Side-chain preferences of a nanobody designed against a Mycobacteriales acyl dehydratase

The target is an acyl dehydratase from Mycobacteriales. The site considered here is a surface of β-strands with adjoining loops, where hydrophobic, small polar and charged side chains lie close together.

Target sequence: MSDASDRLWADDLSVGQIFEFGAHFVSEDELVDFARAWDPQDFHTDPDVAGRGPYGGLIASGLHTMSIYQKLNVTGVLNNWRVIAGKRLGDVEFLRPVRPGDTLTGSTVIDAIEFDDRDRALVTSSAELRNAEGKPVMRTVVEAYVHARPGRAHT

Starting nanobody (VHH) sequence: EVQLVESGGGLVQPGGSLTLSCAASGFTVSFNDVAWYRQAPGKKRELVAGIVGDWKIIYADSVKGRFTISRDNAKNSVYLQMNSLRAEDTAVYYCAAVVFKPALLEVFRYWGQGTLVTVSS

Predicted complex (target, then binder):
Amino acid sequence: MSDASDRLWADDLSVGQIFEFGAHFVSEDELVDFARAWDPQDFHTDPDVAGRGPYGGLIASGLHTMSIYQKLNVTGVLNNWRVIAGKRLGDVEFLRPVRPGDTLTGSTVIDAIEFDDRDRALVTSSAELRNAEGKPVMRTVVEAYVHARPGRAHT
Amino acid sequence: EVQLVESGGGLVQPGGSLTLSCAASGFTVSFNDVAWYRQAPGKKRELVAGIVGDWKIIYADSVKGRFTISRDNAKNSVYLQMNSLRAEDTAVYYCAAVVFKPALLEVFRYWGQGTLVTVSS
């Protein structure tokens, strides 16, 4: 985590600002272990069944892909903000399968910053997760409350 | 080695137009986030326009309707068409890219050297 003195207030963010994620490599073991615990469909857990199915091999649970998004968003973006709480994880679209051996990256864009009278702002962001070829695998729109600088007039 | 080389800056009258170019090497512009930033004297560097993957094109409010960002995959280049220029558009303009390097499993931000745009009578 970054030093608390370096973390951004909502006042330091701008609509249209782009934040880039780091990268996450998806191993087969990780993919299967997640699916066995949280989404144990055959095409997420059994390579032989998945190989004979419409996907031609194992694919990650959509929930696993969402979890990778959250990890990349926390480590690359939210840990540098003075986040209060998530409000909404919405409009999730799964656009391409994620497979063993994929590396996921992505970016997020601030769509709106809405200050309230409690020294906070609701920050709305759009995010896209992409594979190593630059093709989208997931999109989402999220809302989070972020601390505003104390004692500033925002309303 | 990743390199970004800007060109096209210069002196222009208010209401005029310029096209900025950014030649990229060491990565493919079609797969990565690319953007133009600017920095006026005494101000922080600010986003002007960006292309986010194949997904979004973003413009700062101050340039919407006047500036157009584009990329040409065949020339591996990024452009900024600037129309209806104003004195407040005077700044050094920087091309930027965010590049994923698979061998390192890391993402890096790169900047060009900058090109000066001066808008004055």

All structures and outcomes come from computational prediction, and none is measured. Residues are numbered sequentially along each chain, without an antibody numbering scheme.

In the starting model, Asp33 of the binder's CDR1 hydrogen-bonds to target Ser107 and forms a salt bridge with target Arg130. In CDR2, Val52 and Ile58 together cover target Gly16, Ile18 and Val109, while Trp55 lies across target Ser126, Ala127, Glu128 and Arg139. In CDR3, Val98 and Arg109 meet target Glu20, Phe100 rests on target Ala23 and Thr103, and Val107 lies against target Gly22. This design is the initial running best.

The first variant, D33N+K56R, ranks lower than the start and is set aside. It cannot be placed reliably on the target, so its contacts are unknown. Asparagine has much the same shape as binder Asp33 but lacks the charge that pairs with target Arg130, which may outweigh any relief from repulsion by nearby target Glu20. CDR2 residue Lys56 only skims the target, although its swap could also contribute.

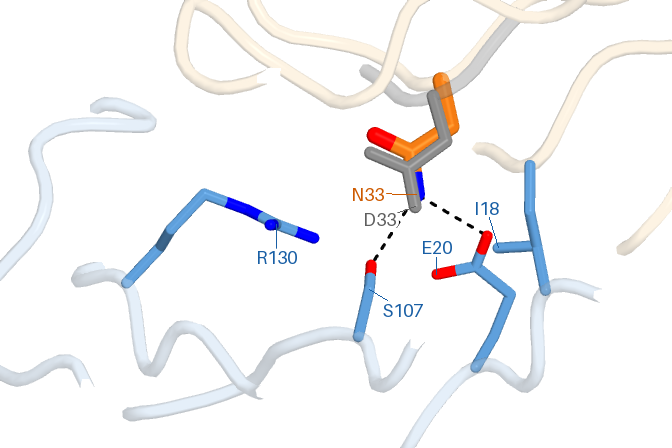
D33N beside target Ile18, Glu20, Ser107 and Arg130, with the old side chain in gray, the new one in orange and target residues in blue. Dashes in these pictures mark polar contacts in a single prediction; some don't hold up in repeat predictions, and the text doesn't count them.

I58N+V98I is predicted to diminish binding, and the start remains the running best. One swap puts a polar amide where binder Ile58 meets target Gly16 and Val109, and the other enlarges the CDR3 side chain facing target Glu20. No dependable model of the complex results, and either swap could be responsible.

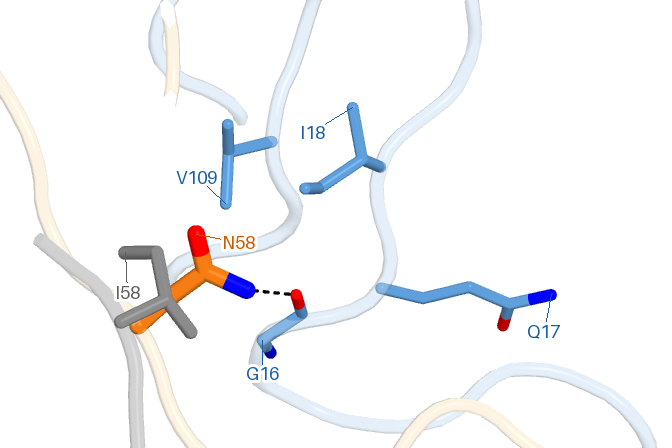
I58N with target Gly16, Gln17, Ile18 and Val109.

With F100Y in CDR3, predicted binding is weaker. The original phenyl ring sits against target Ala23 and Thr103, and tyrosine adds only a hydroxyl. That group may lack room or a hydrogen-bonding partner, though the variant's placement is too uncertain to tell.

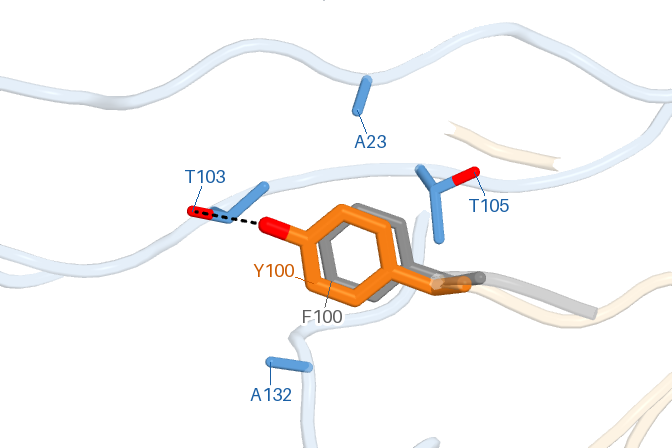
F100Y with target Ala23, Thr103, Thr105 and Ala132.

F31G, in CDR1, is predicted to be advantageous and becomes the running best. The phenylalanine only grazes target Glu133 and Gly134, and glycine makes similarly faint contact with target Arg130 and Gly134. These contacts do not explain the gain. Removing a bulky, little-used ring may let the loop settle more comfortably.

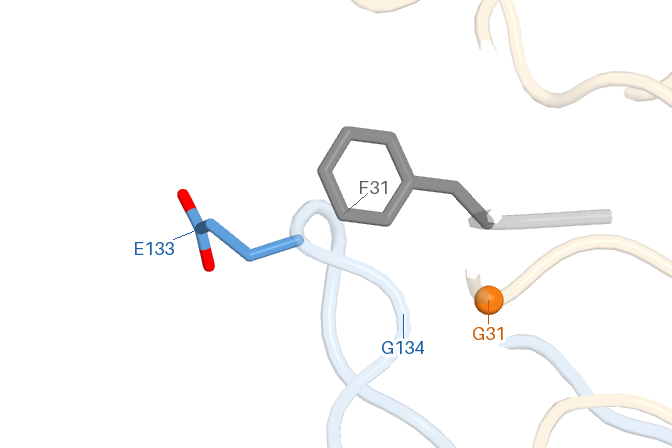
F31G near target Glu133 and Gly134.

The CDR3 pair L105G+V107I is predicted to boost binding, and both swaps are carried forward with F31G. Binder Leu105 brushes target Ala23, Phe25 and Thr103, whereas glycine retains just a light touch on Ala23. At binder position 107, valine meets only target Gly22, but the longer isoleucine also reaches target Glu20, Phe21 and Thr105. This broader packing is a plausible source of the gain, although neither swap is tested alone.

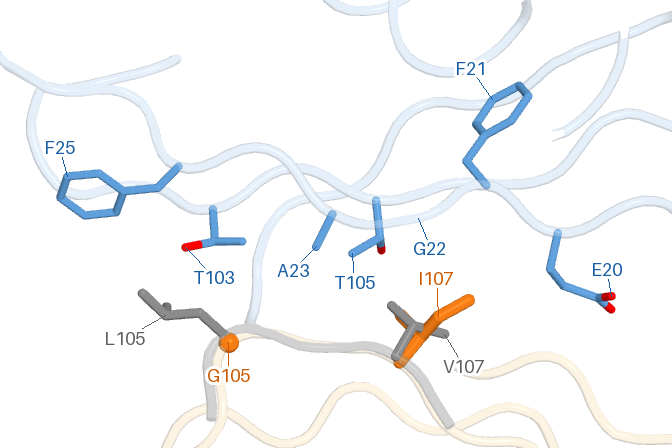
L105G+V107I with target Glu20, Phe21, Gly22, Ala23, Phe25, Thr103 and Thr105.

W55F+F100H ranks far lower than the running best. In CDR2, phenylalanine covers the same target residues as tryptophan, though with a smaller ring. In CDR3, histidine gives up the packing on target Ala23, Thr103 and Ala132, instead lying against target Thr105 and hydrogen-bonding to it and to the backbone of target Phe21. Elsewhere, new contacts include a salt bridge from binder Lys56 to target Asp111, but binder Leu47 parts from target Ile18 and binder Ile107 from target Gly22. The added polar contacts seem not to repay the lost packing, but the cost cannot be divided between the swaps.

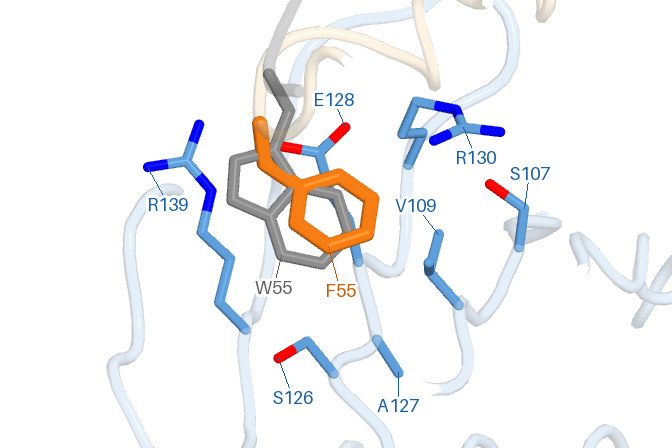
W55F with target Ser107, Val109, Ser126, Ala127, Glu128, Arg130 and Arg139.

I58D is predicted to be severely damaging. The CDR2 isoleucine lies against target Gly16 and Val109, and the aspartate variant finds no well-defined way to bind. A carboxylate is costly to strip of water, and this largely nonpolar patch probably offers little in return.

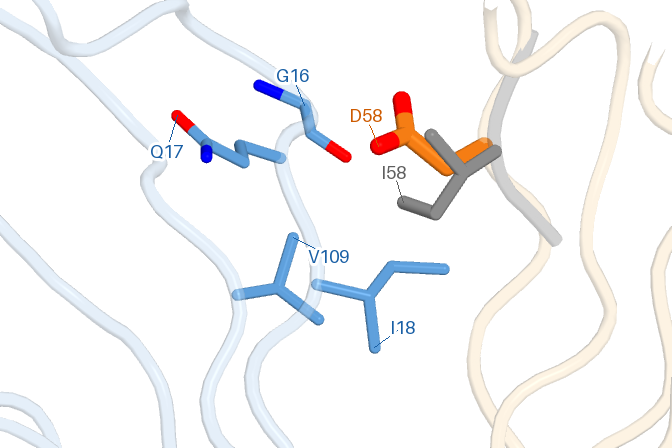
I58D laid onto the earlier design's pose, with target Gly16, Gln17, Ile18 and Val109.

For F100G, predicted binding is much weaker. Glycine removes the CDR3 ring that contacts target Ala23, Thr103 and Ala132, and the model no longer settles on a complex. Lost packing is a likely cause, perhaps compounded by a more flexible loop.

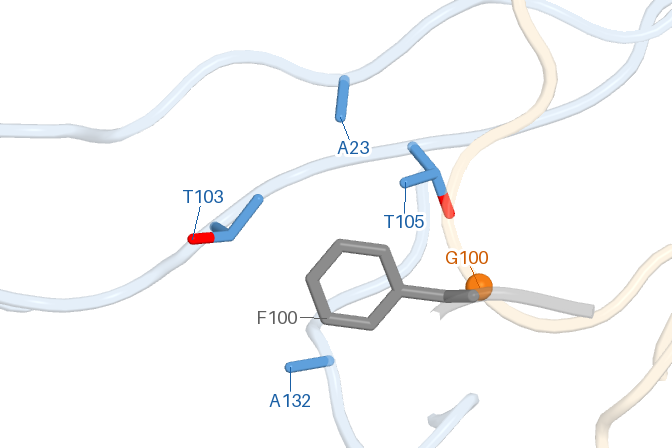
F100G laid onto the earlier design's pose, with target Ala23, Thr103, Thr105 and Ala132.

The CDR2 swap V52Q is predicted to diminish binding sharply. Valine touches both Ile18 and Val109 of the target. Glutamine keeps the Val109 contact and hydrogen-bonds to the side chain of target Ser107 and to the target backbone at Ser107 and Ser126. Binder Asp33 and Lys56 also gain contacts, yet target Ile18 loses its packing with both position 52 and framework Leu47. Covering this hydrophobic residue appears to matter more than adding hydrogen bonds, which often just replace bonds to water.

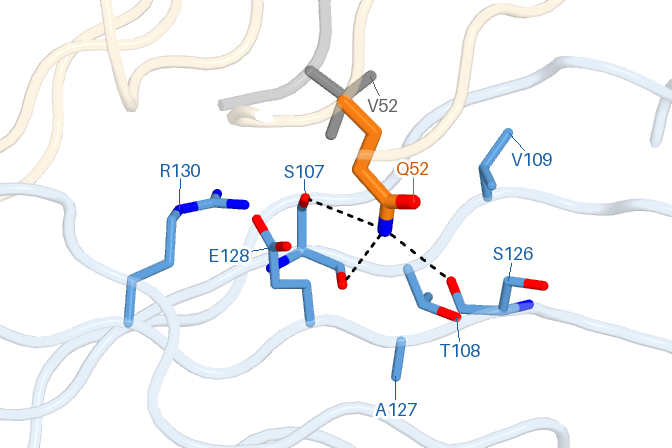
V52Q with target Ser107, Thr108, Val109, Ser126, Ala127, Glu128 and Arg130.

On its own, V98I ranks far lower. The CDR3 valine rests against target Glu20, and isoleucine is larger by just one methylene group. The variant has no trustworthy geometry to inspect, but such a large effect suggests that space here is tight.

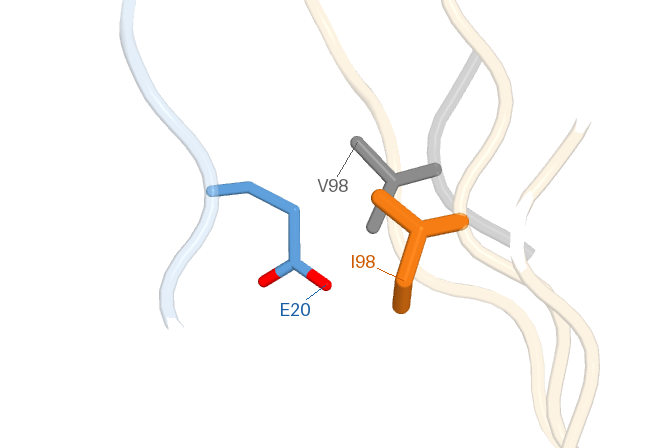
V98I beside target Glu20.

K56L is predicted to be tolerated, ranking about level with the running best, which keeps its lysine. That CDR2 lysine makes glancing contact with target Val109, Asp111 and Ser126, whereas leucine settles against Val109. The extra hydrophobic contact brings no evident benefit, as might be expected at the rim of an interface.

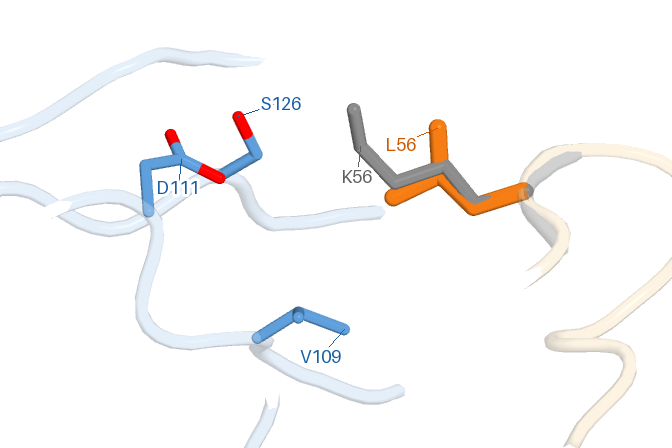
K56L with target Val109, Asp111 and Ser126.

D33H, in CDR1, makes predicted binding far weaker. The aspartate links target Ser107 and Arg130, while the histidine variant cannot be positioned with confidence. A bulkier, mostly neutral ring cannot supply the same salt bridge, so a short acidic side chain seems to suit this spot despite the like charge of target Glu20.

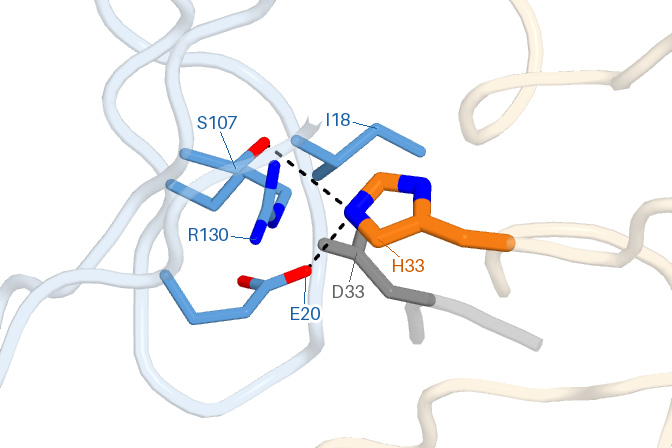
D33H with target Ile18, Glu20, Ser107 and Arg130.

E106Y is predicted to be highly damaging. The CDR3 glutamate has only marginal contact with target Ala23, and the tyrosine variant yields no reliable complex, so the contacts leave the result unexplained. An effect on loop shape or overall charge is possible.

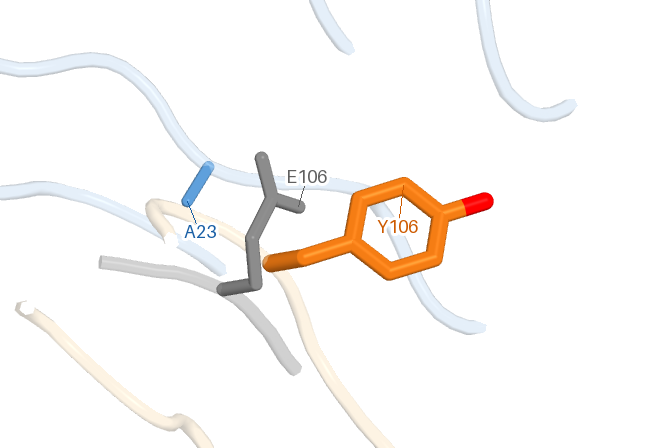
E106Y near target Ala23.

The variant V98L+F100K ranks far below the running best. Leucine adds bulk where binder Val98 meets target Glu20, and lysine puts a flexible, charged chain in place of the ring lying on target Ala23, Thr103 and Ala132. The new contacts are unresolved and the swaps cannot be separated, but the result agrees with the other variants at both CDR3 positions.

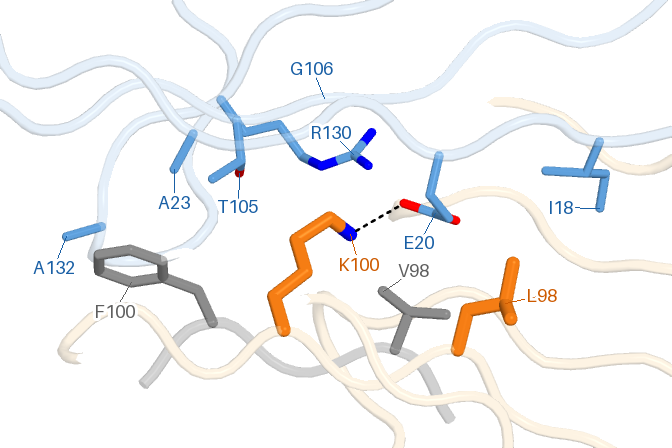
V98L+F100K with target Ile18, Glu20, Ala23, Thr105, Gly106, Arg130 and Ala132.

With I58V, predicted binding is stronger, and the swap joins the running best. Although smaller, valine keeps the contacts with target Gly16 and Val109 and adds target Ile18. Binder Asp33 now also presses against target Glu20, and binder Lys56 forms a salt bridge with target Asp111. Trimming the side chain while keeping it hydrophobic may allow CDR2 to sit closer to the strands.

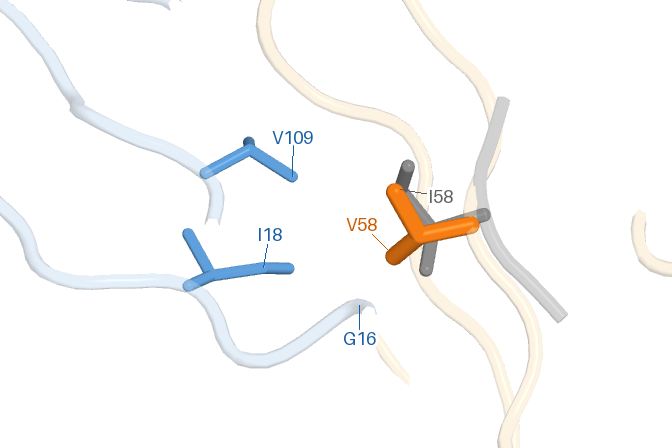
I58V with target Gly16, Ile18 and Val109.

D33F+K56R is predicted to diminish binding greatly and is not kept. Phenylalanine can reproduce neither the hydrogen bond from binder Asp33 to target Ser107 nor its salt bridge with target Arg130. Arginine retains the charge with which binder Lys56 pairs with target Asp111, but changes its shape. The result for D33H makes position 33 the likelier cause, although the complex is poorly defined and K56R is never tested alone.

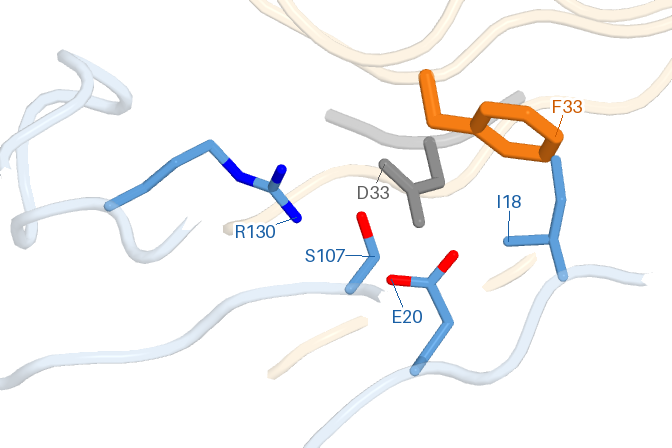
D33F with target Ile18, Glu20, Ser107 and Arg130.

The best design overall is F31G+I58V+L105G+V107I. It ranks far higher than the start, and its interface is predicted with moderate confidence.

Final sequence: EVQLVESGGGLVQPGGSLTLSCAASGFTVSGNDVAWYRQAPGKKRELVAGIVGDWKIVYADSVKGRFTISRDNAKNSVYLQMNSLRAEDTAVYYCAAVVFKPALGEIFRYWGQGTLVTVSS

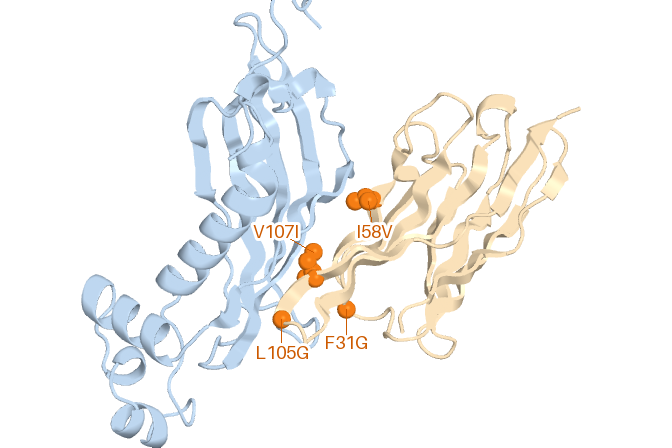
The final complex, with the target in pale blue, the binder in pale orange and the side chains that differ from the start as orange spheres.

Against this target, the predictions favor compact hydrophobic side chains over Gly16, Ile18 and Val109, supplied by binder Val52 and Val58 with support from framework Leu47. They favor aspartate at binder position 33, facing target Ser107 and Arg130, valine at 98 against target Glu20, and phenylalanine at 100 on target Ala23, Thr103 and Ala132. The best design also keeps Trp55 across the strands and salt bridges from Arg109 to target Glu20 and from Lys56 to target Asp111, though their separate contributions are not established. In the binder's loops, glycine is preferred at 31, as is the combination of Gly105 and Ile107, the latter packing only against target Gly22 in the final model.

The predictions disfavor polar or charged replacements at binder positions 52 and 58, loss of the acid at 33, extra bulk at 98, every tested substitute for Phe100, and tyrosine in place of Glu106. Across these variants, they reward closely fitted nonpolar packing over hydrogen bonds gained at its expense.